# Side-chain swaps in a minibinder against a DUF1036 domain-containing protein

The target was a DUF1036 domain-containing protein from a Hyphomicrobiales bacterium, possibly a single domain of it.

Target sequence: MAVSTAVAMNITVSGARAELSVCNDSKSRIAVAVGYKEGEVWVTEGWWNLQPDTCEPILQPPLDERFYYLFARDWDTGGDWGGATPMCTQTKVFTIRGVKDCVSRGFIRSGYSEIDTGDAKSWTVRLSPKSGPDG

Starting minibinder, 79 residues: NLSPEEKAAILKKIMEKLIKAGSSEEQEKYFKQFMELGVSAFSFELNAEEYADENPEAGLDDEKIQAYVKEYRKALAAQ

Modelled complex:
């Protein structure tokens, strides 16, 4: 019998490729937060909990911005995957509108990594162990 | 090759030097350093805001930050 496509709905499934995904390539449980632009407002949102060796879609398609921001916490070691762009988080699940004045608004200021997706319609970020030989 | 922590520390030092710059030539030097580290105008703005919050004695209010952001955008456009 012939090859079957997994998707009943045809090629519109390729819209699933227009997303931001994160892969946890570490041995730790990781919580991910993302910064993105919604209209003219920057928003941060967390937490996606990723088990070791899993990948999860974080933002639904389509990616219509060039820049996205990512922060992740390592639940088992207490470290972070971050960068040099300060934006907001908090300890509980959140959606925070606006990325300025985090502390005065009662939030935590955390350093996000800036992800430059260029013209890509989808993007995957891999979180490698920070001190591993291969990463 | 910089870790995120190393990059953040370097950006804070460059921001300090930029704020203390005494000439437009000196400011351009530090804008170039931000550009070499791949800092977008938006990330630059947020780094300036973090610096101002952590260093209130610097007197870096919102109007001054936006003036720096405007100049950084010009530097980015000129490459």
């Amino acid at each position: 019998m012939a090859v079957s496509t997994a998707v009943a709905m045809n090629i519109t499934v390729s819209g699933a490729r227009a997303e931001l995904s994160v892969c946890n390539d570490s041995k730790s449980r990781i919580a991910v937060a993302v910064g993105y632009k919604e209209g003219e407002v920057w928003v941060t949102e967390g937490w996606w909990n990723l088990q070791p060796d899993t990948c999860e879609p974080i933002l639904q398609p389509p990616l219509d911005e060039r820049f996205y921001y990512l922060f992740a916490r390592d639940w088992d070691t207490g470290g972070d995957w971050g960068g040099a762009t300060p934006m907001c988080t908090q300890t509980k699940v959140f959606t925070i509108r606006g990325v300025k004045d985090c502390v005065s608004r009662g939030f935590i200021r955390s350093g996000y990594s800036e992800i430059d997706t260029g013209d890509a319609k989808s993007w995957t970020v891999r979180l490698s162990p920070k001190s591993g030989p291969d990463g | 090759n910089l870790s995120p922590e190393e990059k953040a520390a370097i950006l804070k030092k460059i921001m300090e030097k930029l704020i203390k710059a005494g000439s437009s030539e000196e400011q351009e030097k530090y804008f170039k350093q931000f550009m070499e580290l791949g800092v977008s105008a938006f990330s630059f703005e947020l780094n300036a805001e973090e610096y101002a919050d952590e260093n209130p004695e610097a007197g870096l209010d919102d109007e001054k930050i936006q003036a720096y952001v405007k100049e950084y955008r010009k530097a980015l456009a000129a490459q």

The site was built largely from strands and loops. Binder helix 3 lay across it, with Phe42 against target Trp42, Tyr69 and Met87, and Leu46 against target Pro86, Met87, Val99 and Lys100. Further along, binder Glu49 and Asp53 formed salt bridges with target Lys100 and Arg109, respectively. Helix 1 rested on the target loop running from Gly82 to Ala84.

All structures and outcomes here were computed, and none has been tested experimentally. Each round began from the current lead, meaning the best design up to that point.

## Round 1: Glutamate 45 to histidine

Swapping glutamate 45 to histidine in helix 3 made the modelled interaction much weaker. The glutamate had only grazed target Lys100, yet the variant could not be placed reliably. Negative charge near that lysine may have mattered more than the light contact suggested.

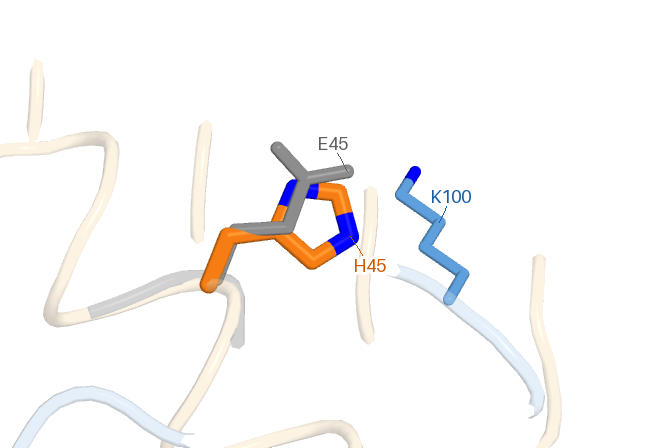
Glutamate 45 to histidine, overlaid on the earlier pose, with the old side chain gray, the new one orange and target Lys100 blue. These views use one predicted model apiece and draw its polar contacts as dashes; only those that persist from model to model count as bonds in the text.

## Round 2: Asparagine 47 to aspartate

Changing asparagine 47 to aspartate, also in helix 3, sharply decreased predicted affinity. The asparagine had rested on target Pro86 and hydrogen-bonded to the backbone of Ala84, whereas the variant had no convincing binding mode. Aspartate has almost the same shape, so the likely problem was a charge pressed against an uncharged surface.

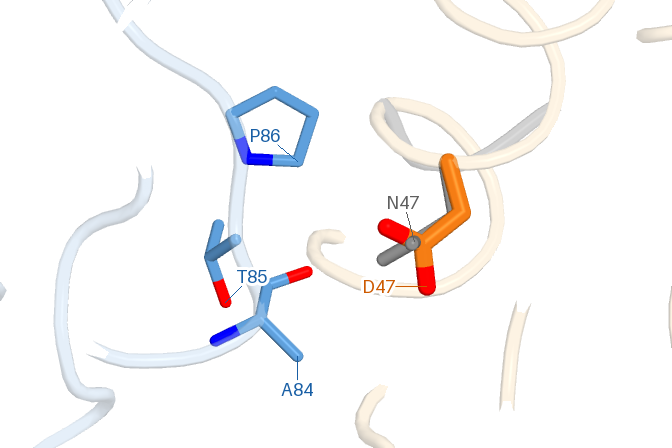
Asparagine 47 to aspartate, overlaid on the earlier pose beside target Ala84, Thr85 and Pro86.

## Round 3: Leucine 11 to isoleucine

The swap of leucine 11 to isoleucine in helix 1 came out ahead in the prediction and became the current lead. Leucine had packed against target Ala84, which isoleucine only brushed, and binder Glu49 now sat near the like-charged target Asp101. Neither change explained the gain.

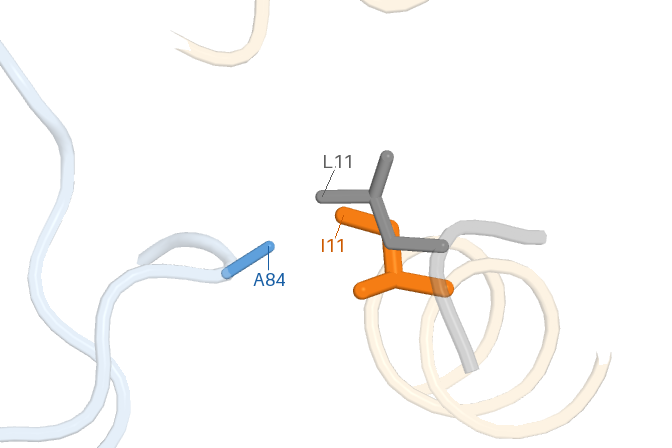
Leucine 11 to isoleucine beside target Ala84.

## Round 4: Isoleucine 11 to phenylalanine

On changing isoleucine 11 to phenylalanine, the modelled interface deteriorated badly. The light contact with target Ala84 gave way to an uncertain placement of the whole binder. Since leucine and isoleucine had both been accommodated, the rigid ring was probably too bulky here.

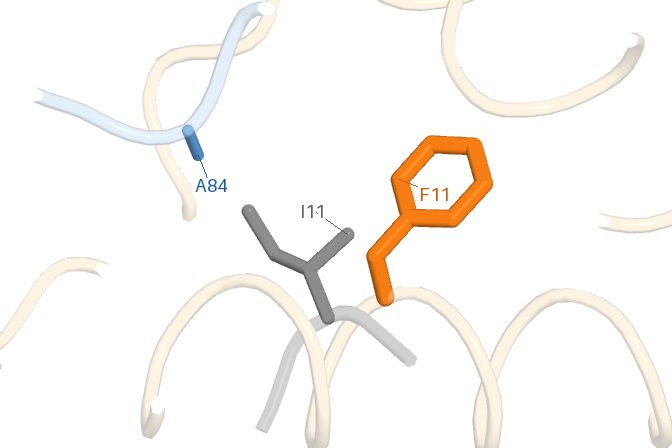
Isoleucine 11 to phenylalanine beside target Ala84.

## Round 5: Asparagine 55 to histidine

Swapping asparagine 55 to histidine, in the loop after helix 3, left predicted affinity essentially unchanged. Neither side chain made lasting contact with the target, and the current lead kept its asparagine.

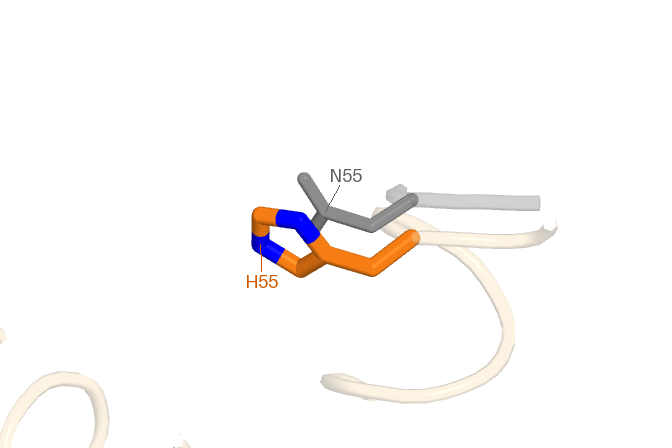
Asparagine 55 to histidine, with no target residue near enough to draw.

## Round 6: Leucine 46 to histidine

With leucine 46 changed to histidine in helix 3, the design fell far behind in the prediction. Leucine had nestled among target Pro86, Met87, Val99 and Lys100, and the variant found no dependable position. A flat, polar ring was presumably a poor match for this largely hydrophobic patch.

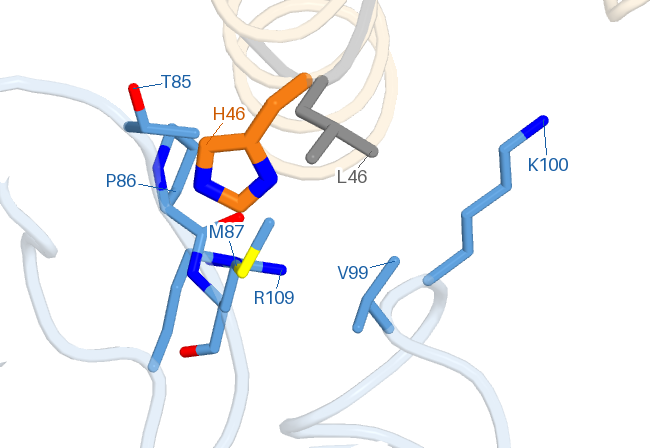
Leucine 46 to histidine, overlaid on the earlier pose among target Thr85, Pro86, Met87, Val99, Lys100 and Arg109.

## Round 7: Asparagine 47 to valine and glutamate 71 to serine

Together, asparagine 47 to valine in helix 3 and glutamate 71 to serine in helix 4 strengthened the modelled interaction, and both entered the current lead. Valine gave up the hydrogen bond to the target Ala84 backbone and only skimmed Ala84 and Pro86. Position 71 had no persistent target contact before or after.

Helix 1 also changed its footing. Binder Ala8 settled onto target Gly83 and Ala84, and binder Ile11 onto that same alanine, while binder Pro4 and Lys7 lost their packing. Binder Glu49 no longer crowded target Asp101. Neither swap could be credited alone, but the hydrogen bond was evidently dispensable, which supported charge as the trouble in round 2.

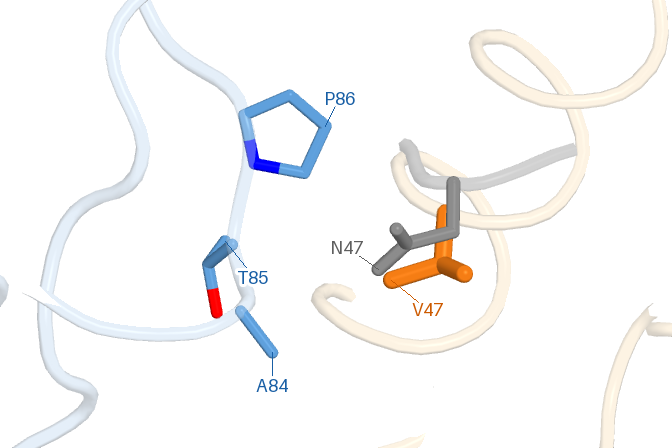
Asparagine 47 to valine beside target Ala84, Thr85 and Pro86.

## Round 8: Proline 4 to leucine and glutamate 49 to aspartate

Pairing proline 4 to leucine in helix 1 with glutamate 49 to aspartate in helix 3 decreased predicted affinity. Leucine packed on target Gly82, which proline had only grazed. Aspartate still touched target Lys100 but lost the salt bridge and lay near the acidic Asp101. Binder Glu45 gained packing on that lysine, while binder Ser40 lost a backbone hydrogen bond to target Glu114. The shorter acid was a plausible culprit, though it was not tested alone.

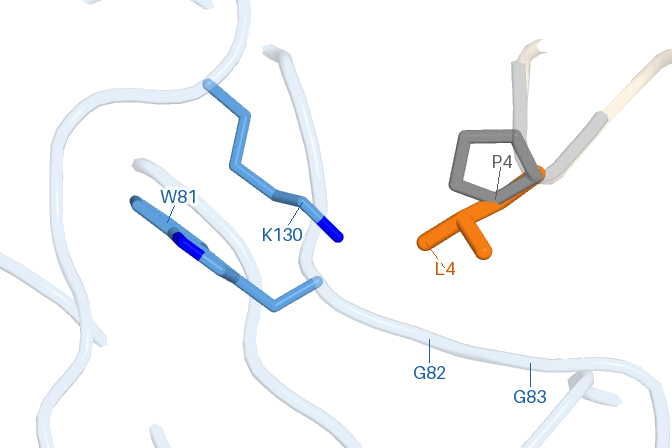
Proline 4 to leucine near target Trp81, Gly82, Gly83 and Lys130, with the old binder overlaid on the new pose.

## Round 9: Glutamate 50 to lysine

Glutamate 50 to lysine, a charge reversal in helix 3, greatly weakened the modelled interaction. Both side chains lay against target Pro86 and Arg109, so the swap put a positive charge beside an arginine, where repulsion seemed likely. Binder Ala8 also lost its packing on target Gly83, as did binder Ile11 on target Ala84.

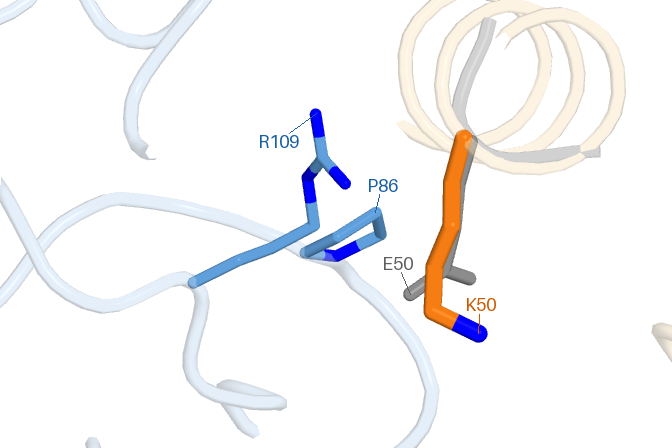
Glutamate 50 to lysine beside target Pro86 and Arg109.

## Round 10: Valine 39 to arginine

In the loop before helix 3, swapping valine 39 to arginine caused a steep fall in predicted affinity. Arginine might have paired with target Glu114, but like valine it hardly reached it. The binder shifted, and its Ala8 came away from target Gly83 and Ala84, perhaps because the long side chain needed room.

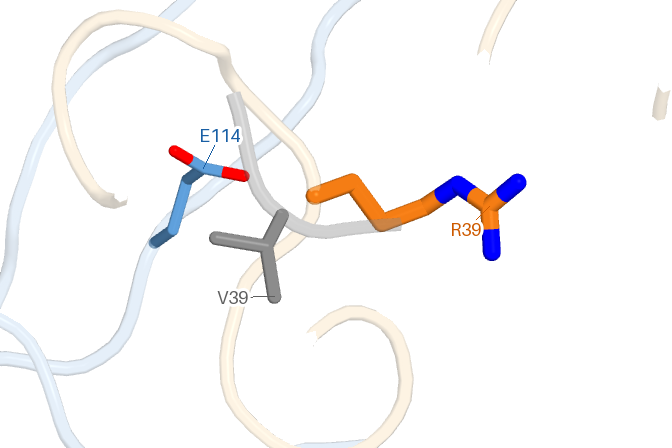
Valine 39 to arginine near target Glu114.

## Round 11: Serine 43 to tyrosine

Serine 43 to tyrosine, in helix 3, came out far behind in the prediction. Serine had sat against target Thr85 and hydrogen-bonded to it, and no trustworthy complex emerged with tyrosine. Both carry a hydroxyl, but tyrosine holds it beyond a large ring that probably could not fit so close to the target strand.

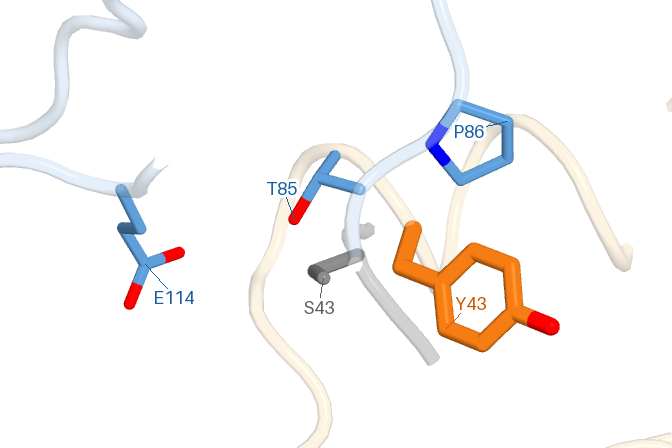
Serine 43 to tyrosine near target Thr85, Pro86 and Glu114.

## Round 12: Glutamate 45 to aspartate

Shortening glutamate 45 to aspartate made the modelled interface deteriorate severely. In the current lead this glutamate formed a salt bridge with target Lys100, while the variant's placement was uncertain. The charge had been preserved, so reach may have mattered too, as may glutamate's greater preference for a helix.

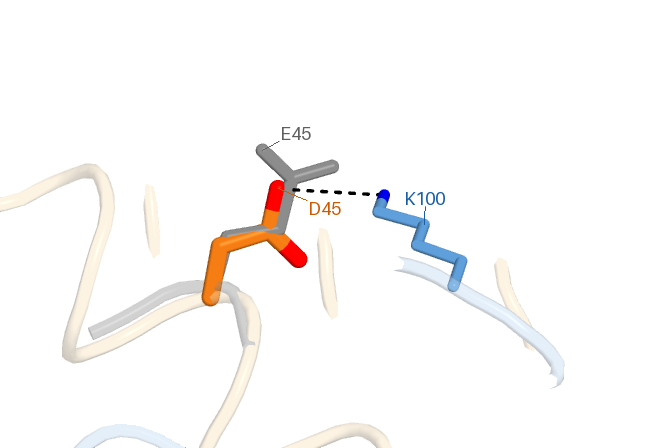
Glutamate 45 to aspartate near target Lys100.

## Round 13: Valine 39 to tyrosine

When valine 39 was changed to tyrosine, the modelled interaction became far weaker. Valine had made only glancing contact with target Glu114, and the variant had no well-defined seat on the target. Taken with the arginine result, this suggested that the binder loop had little room for a large side chain.

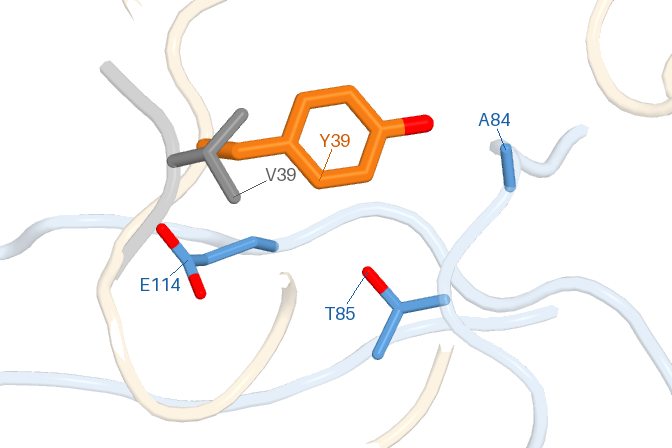
Valine 39 to tyrosine near target Ala84, Thr85 and Glu114.

## Round 14: Glutamate 5 to phenylalanine and glutamate 50 to leucine

This round combined glutamate 5 to phenylalanine in helix 1 with glutamate 50 to leucine in helix 3, and predicted affinity decreased. Position 5 lost a salt bridge with target Lys130 and gained no stable contact in return. Leucine kept the packing on target Pro86 and Arg109, and binder Ser40 gained a hydrogen bond to target Tyr69. Each swap removed an acid near a basic target residue, so either could have been responsible.

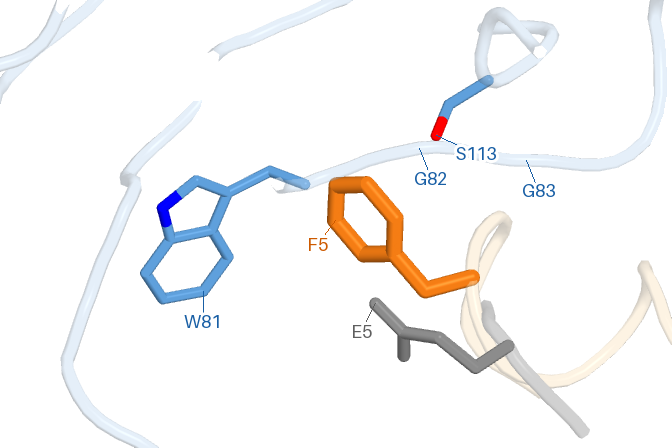
Glutamate 5 to phenylalanine near target Trp81, Gly82, Gly83 and Ser113, with the old binder overlaid on the new pose.

## Round 15: Valine 39 to lysine and glutamate 50 to tyrosine

Valine 39 to lysine, made alongside glutamate 50 to tyrosine, put the design far behind in the prediction. The original residues had lain near target Glu114 and against target Pro86 and Arg109, respectively, and the variant could not be positioned with confidence. Bulk at 39 and the missing acid at 50 were both consistent with earlier losses, but their effects could not be separated.

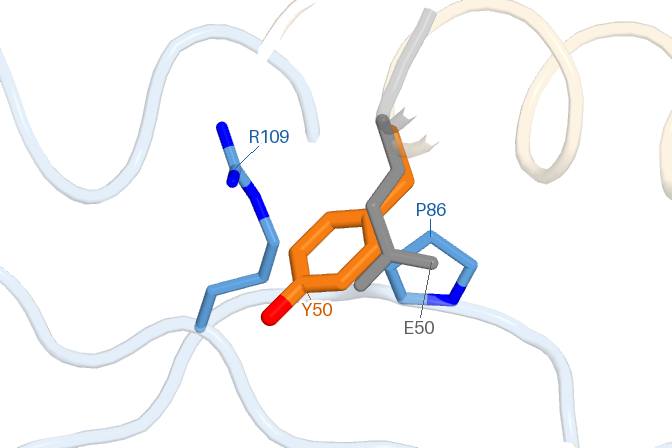
Glutamate 50 to tyrosine, overlaid on the earlier pose beside target Pro86 and Arg109.

## Round 16: Phenylalanine 42 to proline

Swapping phenylalanine 42 to proline, near the start of helix 3, greatly improved the modelled interface, and this variant became the current lead. Phenylalanine had packed against target Trp42, Tyr69, Met87 and Val99. Proline sat against target Trp42 and Phe67, and the binder shifted. Its Pro4 and Lys7 returned to the target's Gly82 to Ala84 loop. Packing was lost between binder Ala8 and target Gly83 and between binder Ile11 and target Ala84, along with the backbone hydrogen bond from binder Ser40 to target Glu114.

In the new pose, binder Leu46 reached target Trp42 and Tyr69, and binder Ser43 hydrogen-bonded to target Tyr69, Thr85 and Glu114. Proline is often tolerated in the first turn of a helix, and removing the large ring may have let these neighbours settle closer.

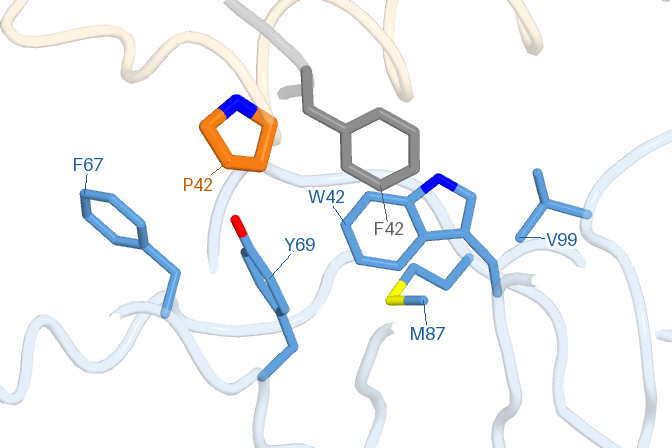
Phenylalanine 42 to proline among target Trp42, Phe67, Tyr69, Met87 and Val99.

## Round 17: Proline 42 to tyrosine and glutamate 45 to methionine

With proline 42 changed to tyrosine and glutamate 45 to methionine, predicted affinity dropped sharply. Proline had rested on target Trp42 and Phe67, and the glutamate had by now formed a salt bridge with target Lys37. The variant gave no reliable arrangement. Renewed aromatic bulk, the lost charge or both may have undone the fit.

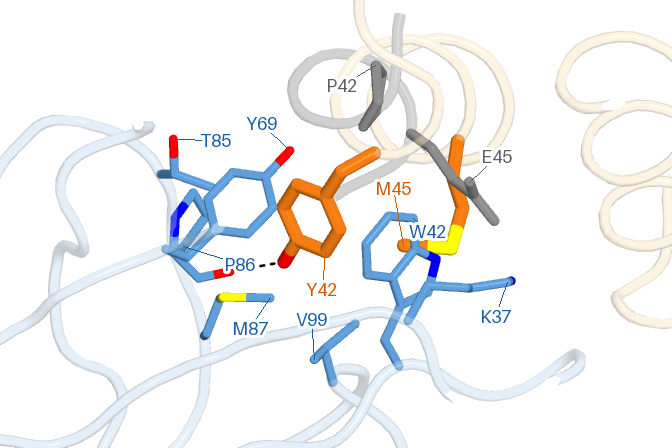
Proline 42 to tyrosine and glutamate 45 to methionine, with target residues including Lys37, Trp42, Tyr69 and Met87.

## Round 18: Serine 43 to glutamate and leucine 46 to glutamate

Changing both serine 43 and leucine 46 to glutamate left the modelled interaction much weaker. The binder adopted a different pose. Position 43 exchanged its hydrogen bonds to target Tyr69, Thr85 and Glu114 for packing on Lys100. Position 46 left target Tyr69, Thr85, Met87 and Val99, lying instead against Trp42 and Gly98 and hydrogen-bonding to the tryptophan's backbone. Burying acids at the centre of the interface was probably too costly, although neither swap was isolated.

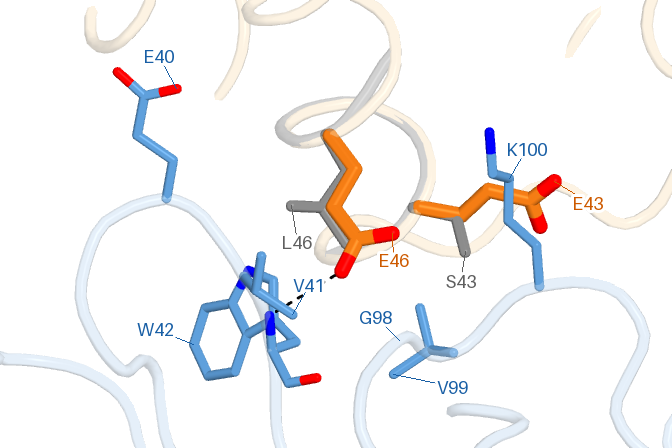
Serine 43 to glutamate and leucine 46 to glutamate near target Trp42, Gly98, Val99 and Lys100, with the old binder overlaid on the new pose.

## Round 19: Aspartate 62 to glutamate

Aspartate 62 to glutamate, in helix 4, came out about level in the prediction and was not kept. Either acid formed a salt bridge with target Lys100, suggesting some freedom in length here. Binder Ser43 lost its hydrogen bond to target Tyr69 without evident cost.

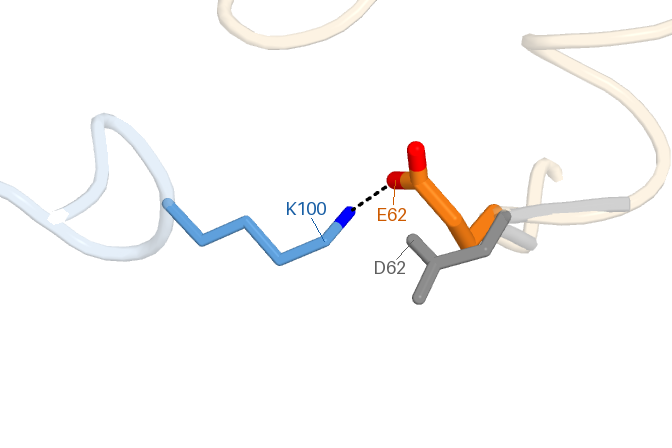
Aspartate 62 to glutamate beside target Lys100.

## The resulting design

The best design was the one from round 16, far ahead of the start in the prediction and with a confidently modelled interface. It carried leucine 11 to isoleucine, phenylalanine 42 to proline, asparagine 47 to valine and glutamate 71 to serine.

Final sequence: NLSPEEKAAIIKKIMEKLIKAGSSEEQEKYFKQFMELGVSAPSFELVAEEYADENPEAGLDDEKIQAYVKSYRKALAAQ

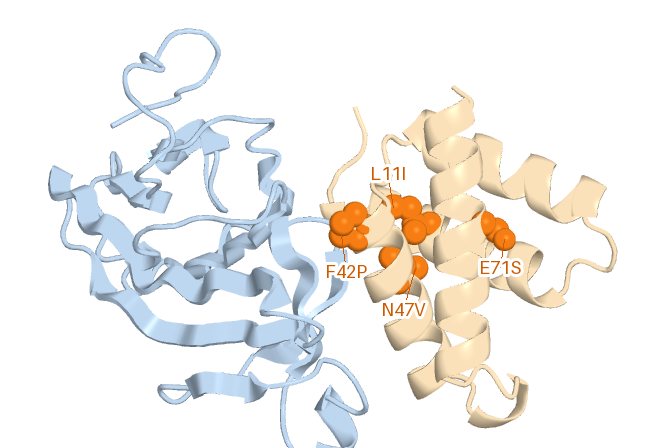
The whole final complex, with the target pale blue, the binder pale orange and side chains that differ from the start as orange spheres.

## What this target wants from a binder

The predictions favored a closely seated helix 3 with a compact, uncharged centre. That meant leucine at binder position 46 against target Trp42, Tyr69, Met87 and Val99, a small hydrogen-bonding serine at 43 beside target Thr85, and proline at 42 against target Trp42 and Phe67. Valine at 47 suited target Pro86, though it arrived with another swap. Helix 1 supported this through binder Pro4, Lys7 and Ala8 on the target's Gly82 to Ala84 loop, with isoleucine preferred at binder position 11.

Around that centre, the predictions favored acids facing the target's basic residues. Binder Glu45 paired with target Lys37, binder Glu49 and Asp62 with target Lys100, and binder Asp53 and Glu54 with target Arg109, against which binder Glu50 also packed. Glutamate was preferred to aspartate at 45 and possibly at 49, while either served at 62.

The predictions disfavored large side chains at binder positions 39 and 43, aromatic rings at 11 and 42, polar or charged residues at 46, aspartate at 47, and removal of the acids at 45 and 50.